Designing a minibinder against the MarR repressor

The target is MarR, a DNA-binding transcriptional repressor from Pseudomonadota. The site is mostly helical, with hydrophobic side chains set among polar and charged ones, and it includes the loop at the N-terminus.

Target sequence: MAPLGLKNTQYSLLSHVVRLGPIRPGDLARHMRLDASTLTRNLQPLLVQGWVALGPGDDARSRLVEATESGQAKRAEAQRAWKQAQLALNARLGPAQVVALHALIDDCLARLDDAEEDDSDA

The starting binder has 63 residues and three helices: SNAFPRRLAFSFLVYFNAAKSPSEKREVFEDHEEEVSDKVKSSKQKFVLVTLARIVLERALAR

Here is the predicted structure of the unmutated complex.
Amino acid sequence: MAPLGLKNTQYSLLSHVVRLGPIRPGDLARHMRLDASTLTRNLQPLLVQGWVALGPGDDARSRLVEATESGQAKRAEAQRAWKQAQLALNARLGPAQVVALHALIDDCLARLDDAEEDDSDA
Amino acid sequence: SNAFPRRLAFSFLVYFNAAKSPSEKREVFEDHEEEVSDKVKSSKQKFVLVTLARIVLERALAR
């Protein structure tokens, strides 16, 4: 069971559908910079739970993904839980340590990209 | 961009801290590993993200 009721990838995807929907899955994948197959796979659990739905688009061959009322409510619940979890982590670390942690992560990513040459993935 | 991998790393820590049991912490790591595999293109960045998360998990479980 995910500790915040949603996995991070589910929260992110559901949030994008709430913000951008109704939207074609192909356009959603482009917005999220995901392969179409990855997006389709990630949508399945949300469809099964009834948090998103596929409906007709402007023509018979278009399908649009849209957050349901249940999905909008789940996203709002998850957002609040996320905020509380972030505050809890920040409180355990303290503000100076949170700043240092962000900087350390940034530095690690930058140093390892430099170590693998200038033609890093872009 | 590099902002996305930084956000994934921090998000992992938020979820990991919220996990209440060793079983949940392992699940958080496995979900993170899958998300990195699906969304991060750079093999260098994949290595960083997964390795940091694995170290955190192993130290938490070894306690």

All structures and changes in binding here are computed, and none has been checked by experiment. Each design makes substitutions in the baseline, the best binder so far.

Problem: Are R6Y, L13V and V14A together predicted to help, hurt or be neutral?

Solution: They hurt, and the model finds no reliable pose. In the baseline, binder Arg6 forms a salt bridge with target Asp106, while binder Leu13 and Val14 cover target Leu101, Trp82, Ala85 and Gln86. Shrinking two hydrophobic side chains may leave gaps, but no single substitution can be blamed.

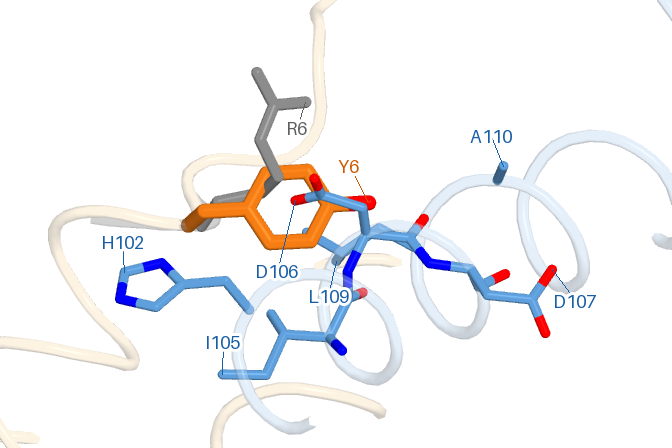
R6Y overlaid on the earlier pose near target His102, Ile105 and Asp106, with the old side chain gray, the new one orange and target residues blue. Here and below, any dashes link polar atoms that lie close in one sampled model; the description keeps to bonds found in a majority of the models.

Problem: Does the Y15H, N17L, A18G variant show enhanced predicted affinity?

Solution: No, diminished, with no dependable pose. Binder Tyr15 normally lies against target Leu4, Lys7, Asn8 and Trp82, and binder Asn17 hydrogen-bonds to target Arg92. Histidine covers less surface, leucine cannot make that bond, and glycine may loosen the helix.

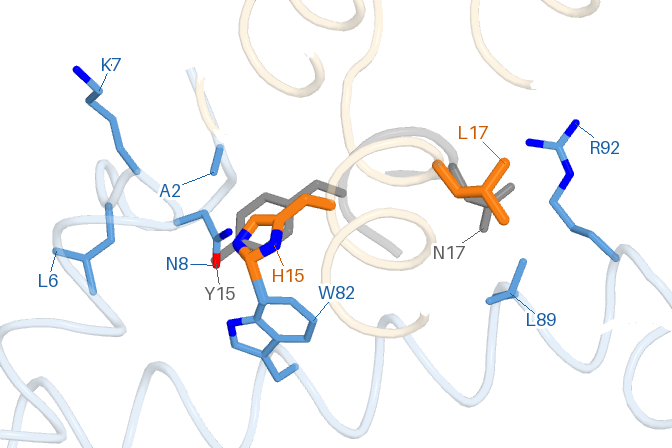
Y15H and N17L with target Lys7, Asn8, Trp82, Leu89 and Arg92.

Problem: Does Y15R weaken or strengthen the modelled association?

Solution: It weakens it, leaving the binder's placement uncertain. This lone substitution suggests the tyrosine ring matters: arginine trades a flat packing surface for a flexible chain and brings positive charge near target Lys7.

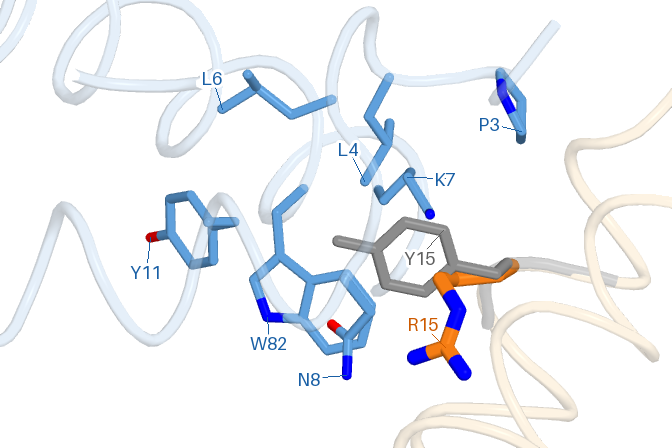
Y15R with target Leu4, Lys7, Asn8 and Trp82.

Problem: Do E24Q, S43R and V48Q leave predicted binding intact?

Solution: No, they impair it, and no convincing complex emerges. Binder Glu24 and Ser43 have little or no target contact, whereas binder Val48 rests on target Leu109 and Leu112. A polar amide against those leucines is the likeliest culprit.

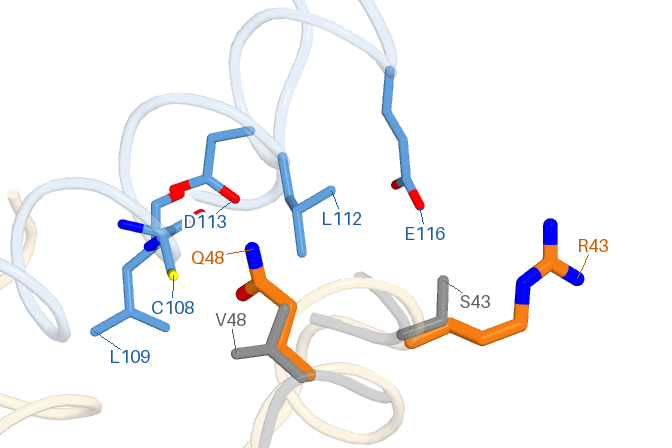
V48Q and S43R overlaid on the earlier pose near target Cys108, Leu109 and Leu112.

Problem: Can I order N2D, A18I and D38S together without expecting to lose binding?

Solution: No, predicted binding drops and the pose is unresolved. Binder Asn2 and Ala18 only graze the target, but binder Asp38 pairs with target Arg41. Serine gives up that salt bridge, which may contribute.

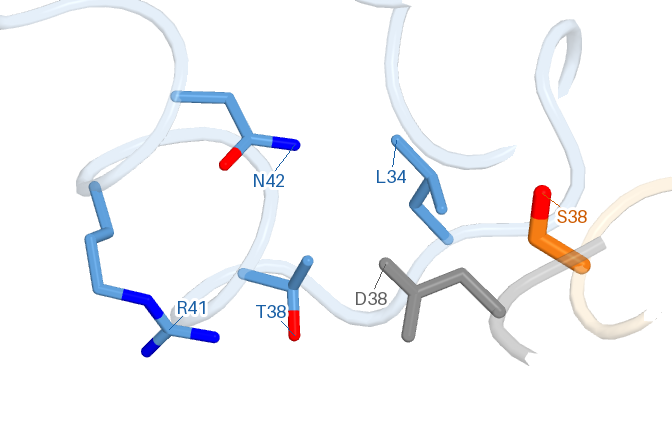
D38S with target Thr38, Arg41 and Asn42.

Problem: How does the prediction rate L13I, Y15V and A18R: helpful, harmful or neutral?

Solution: Harmful, with no trustworthy pose. Valine probably cannot span the surface that binder Tyr15 covers, from target Leu4 to Trp82. Isoleucine also reshapes the contact with target Leu101, and arginine adds bulk near target Ala85.

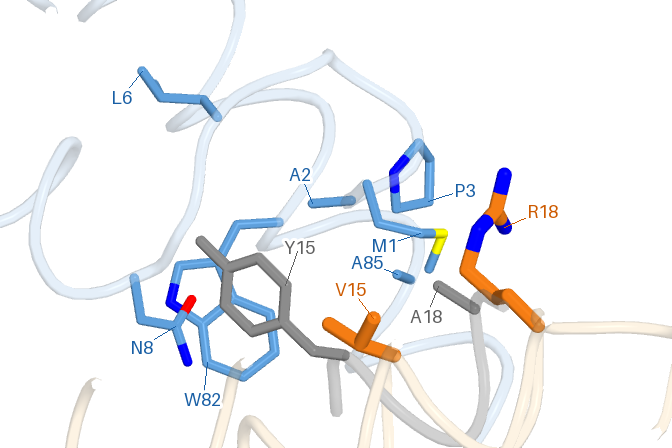
Y15V and A18R with target Pro3, Asn8, Trp82 and Ala85.

Problem: Is affinity predicted to rise with N17Y, A19M and K44H?

Solution: No, it falls, and the model cannot place the binder securely. Binder Asn17 contacts target Leu89 and Arg92, Ala19 brushes target Pro3, and Lys44 reaches target Leu112 and the Asp113 backbone. Bulkier or stiffer replacements may fit these spots poorly.

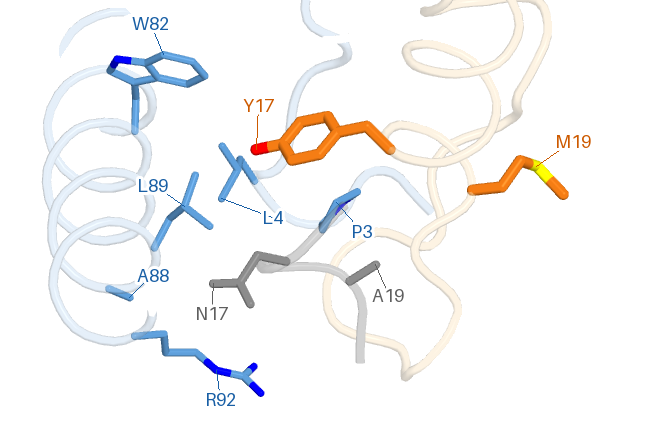
N17Y and A19M overlaid on the earlier pose near target Pro3, Leu89 and Arg92.

Problem: Do P5L, R7S and S43P loosen or tighten the computed association?

Solution: Neither, so the baseline stays. Leucine touches target Leu109 just as binder Pro5 does, and binder positions 7 and 43 make no lasting contact either way. A salt bridge appears between binder Glu34 and target Arg41 without evident benefit.

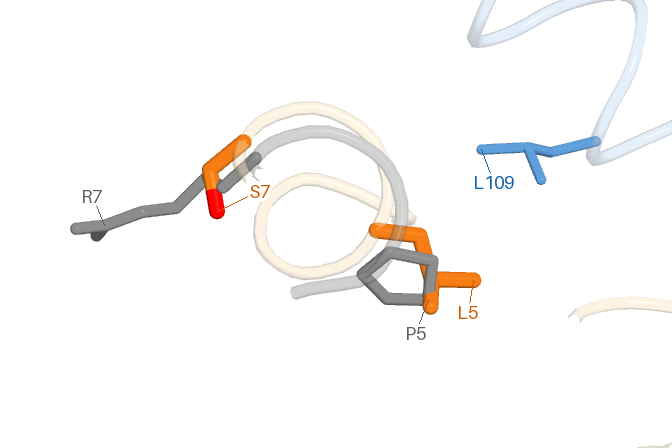
P5L and R7S with target Leu109.

Problem: Does A18E preserve predicted binding?

Solution: Yes, essentially untouched, and it is not adopted. Alanine skims target Pro3, Leu4 and Ala85, while glutamate settles against Ala85. Binder Glu34 again pairs with target Arg41. This edge position seems to tolerate a charge without profiting from it.

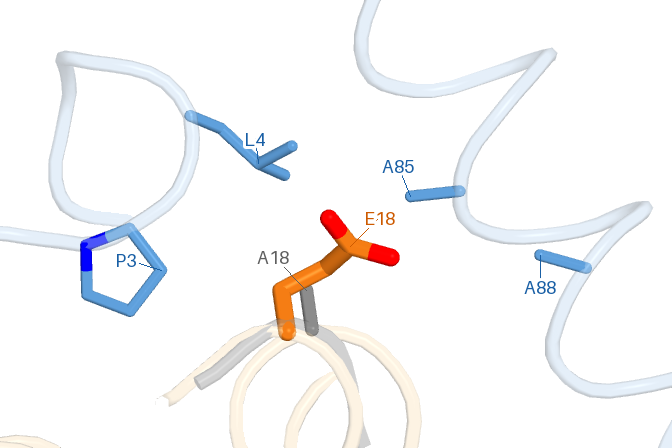
A18E with target Pro3, Leu4, Ala85 and Ala88.

Problem: Can I order the F10L, E24A, K44A variant and expect binding to hold?

Solution: No, binding likely drops, and the model yields no firm pose. Binder Phe10 spans target Gln86, Leu89 and His102, a reach leucine may lack. Alanine also removes the long side chain that binder Lys44 lays on target Leu112.

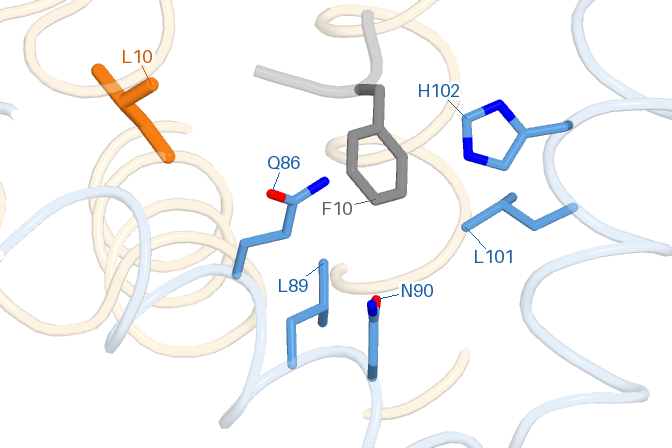
F10L overlaid on the earlier pose near target Gln86, Leu89 and His102.

Problem: Should S11W, V28Y and K44V help, hurt or leave modelled binding alone?

Solution: They hurt, leaving no credible pose. Binder Ser11 sits just off target Asn8 and Trp82, and binder Val28 meets target Pro3, so large rings could crowd either place. Valine also lacks the reach and charge of binder Lys44.

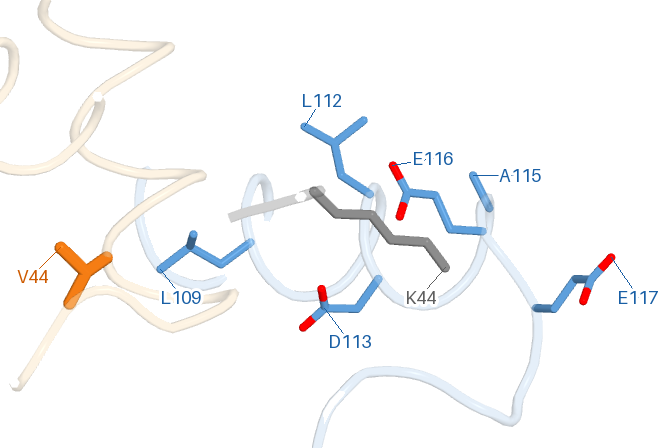
K44V overlaid on the earlier pose near target Leu109, Leu112 and Asp113.

Problem: Does the P5L, S11D, S23E variant have higher predicted affinity than the baseline?

Solution: Yes, enhanced, and all three carry forward. Where serine barely reaches, binder Asp11 packs against target Asn8 and hydrogen-bonds to it. Binder Leu5 keeps the contact with target Leu109, and Glu23 makes no steady contact. Nearby packing shifts too, with binder Phe10 leaving target Gln86 and Leu89 for Val98. The new hydrogen bond is a plausible cause, though S11D is not tested alone.

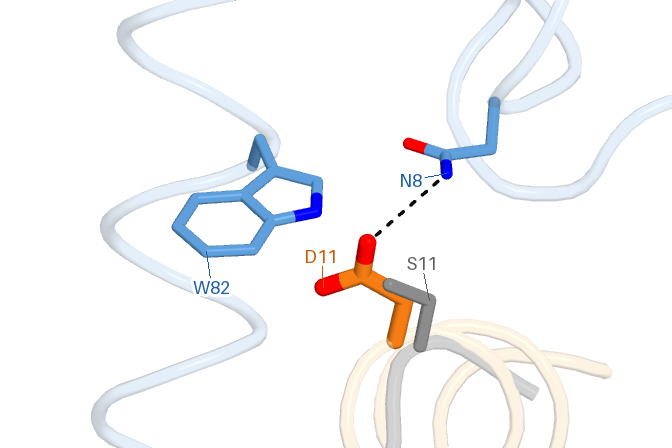
S11D with target Asn8 and Trp82.

Problem: Does R6Y alone weaken or strengthen the predicted association?

Solution: It strengthens it greatly and joins the baseline. Tyrosine keeps arginine's packing against target His102 and Ile105, and replaces the salt bridge to target Asp106 with a hydrogen bond and added packing. A rigid ring with a polar tip appears to suit this mixed surface. Binder Phe10 returns to target Gln86 and Leu89, and binder Lys44 pairs with target Asp113, while binder Leu5 loses its contact. The earlier loss involving R6Y probably reflects its companions or the different baseline.

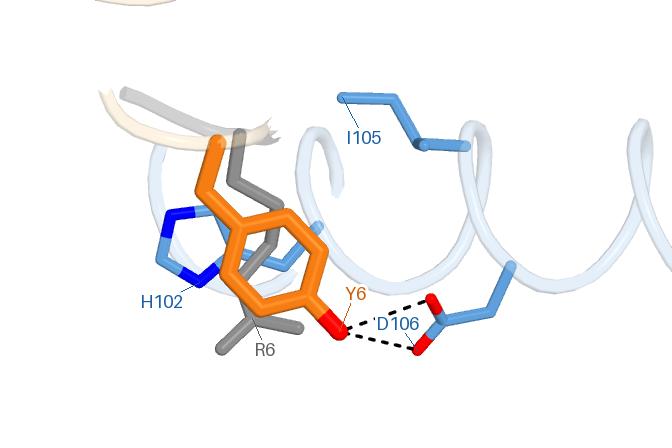
R6Y with target His102, Ile105 and Asp106.

Problem: Does L52F leave computed binding intact?

Solution: No, it impairs it. Binder Leu52 rests on target Leu104, whereas phenylalanine meets target Leu101 instead. Both are hydrophobic, so shape probably matters here.

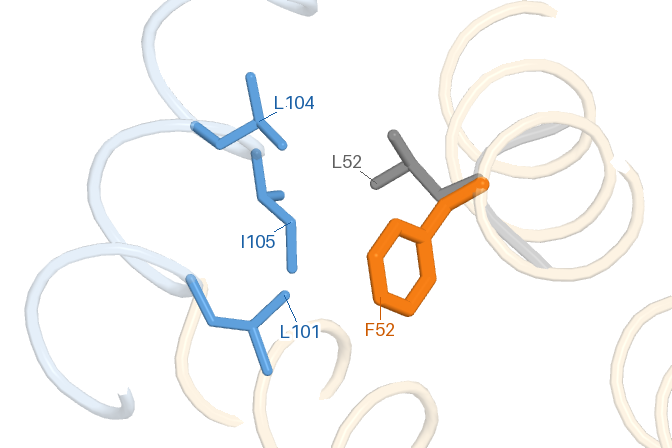
L52F with target Leu101, Leu104 and Ile105.

Problem: Can I order V48S without worrying about predicted binding?

Solution: No, it drops sharply, and no reliable pose remains. Binder Val48 now nestles among target Ile105, Cys108 and Leu109. Serine, like glutamine earlier, offers a polar group to a patch that seems to need a nonpolar one.

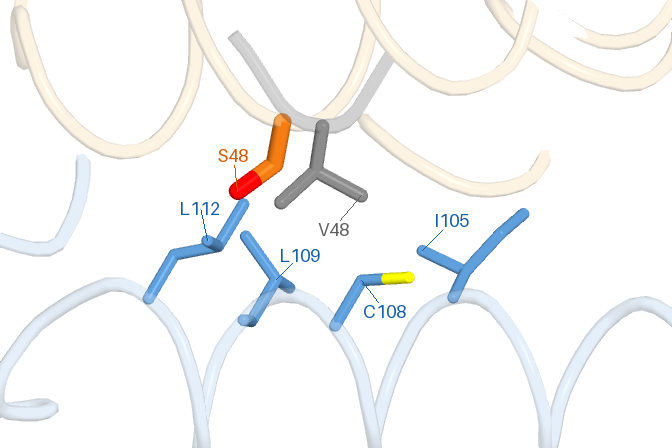
V48S with target Ile105, Cys108, Leu109 and Leu112.

Problem: Are F10Y, H32Y and D38E predicted to help, hurt or be neutral?

Solution: They help, and all three enter the baseline. Binder Tyr10 keeps the ring against target Gln86 and Leu89, adds target Val98, and hydrogen-bonds to target Gln86 and Asn90. Binder Glu38 keeps the salt bridge to target Arg41 and, being longer, also hydrogen-bonds to target Asn42. Binder position 32 stays out of contact. Adding polar bonds to existing contacts may explain the gain, but the credit cannot be divided.

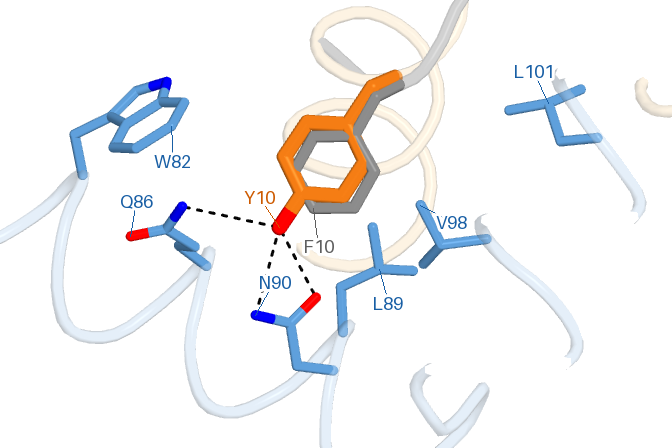
F10Y with target Gln86, Leu89, Asn90 and Val98.

Problem: Does the N2L, L13M, N17F variant show enhanced modelled affinity?

Solution: No, it is greatly diminished. Binder Asn2 and Asn17 lose their hydrogen bonds to target Asp106 and Arg92, and methionine only grazes target Leu89, where binder Leu13 packs. Phenylalanine still touches Leu89, and the third helix gains some packing, but apparently not enough to compensate.

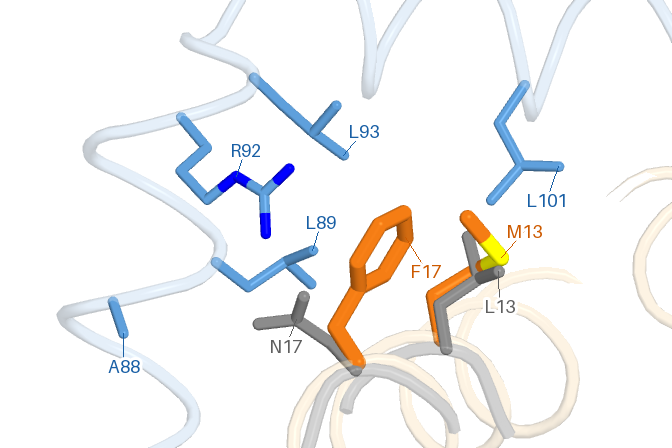
N17F and L13M with target Leu89, Arg92 and Leu101.

Problem: Do L13V, K44Y and L49F weaken or strengthen the computed association?

Solution: They weaken it severely, and the pose is uncertain. Valine shortens the reach toward target Leu89, tyrosine cannot keep binder Lys44's salt bridge to target Asp113, and phenylalanine adds bulk near target Ile105. Any of these could contribute.

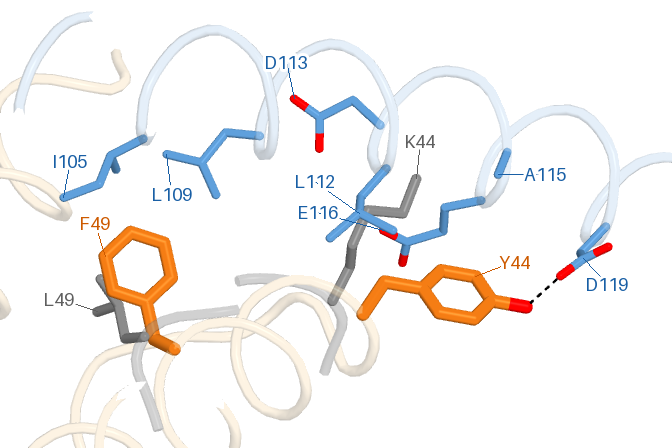
K44Y and L49F with target Ile105, Leu109, Leu112 and Asp113.

The best design overall carries P5L, R6Y, F10Y, S11D, S23E, H32Y and D38E. It is predicted to bind far better than the starting binder, with a confidently modelled interface.

Final sequence: SNAFLYRLAYDFLVYFNAAKSPEEKREVFEDYEEEVSEKVKSSKQKFVLVTLARIVLERALAR

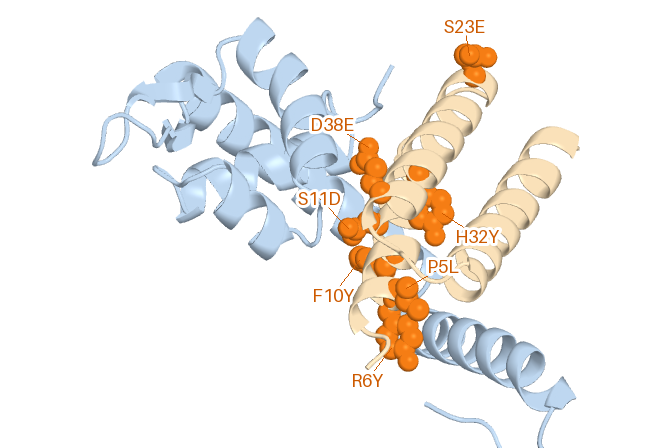
The final complex, with the target pale blue, the binder pale orange and the changed side chains as orange spheres.

The predictions favor a first helix that combines rings with hydrogen bonds: binder Tyr6 against target His102, Ile105 and Asp106, Tyr10 against target Gln86 and Asn90, and Tyr15 between target Lys7 and Trp82. On the third helix they favor aliphatic side chains, with binder Val48 on target Cys108 and Leu109, and Leu52 on target Leu104. Positions 6, 15, 48 and 52 have the clearest evidence, from single substitutions.

Combined substitutions suggest keeping binder Leu13 and Val14 against target Leu89, along with the polar pairs: binder Asp11 with target Asn8, Asn17 with target Arg92, Glu38 with target Arg41, and Lys44 with target Asp113. The predictions discourage polar side chains at binder position 48, phenylalanine at 52, losing the tyrosine at 15, and trading hydrogen-bonding residues for purely hydrophobic ones.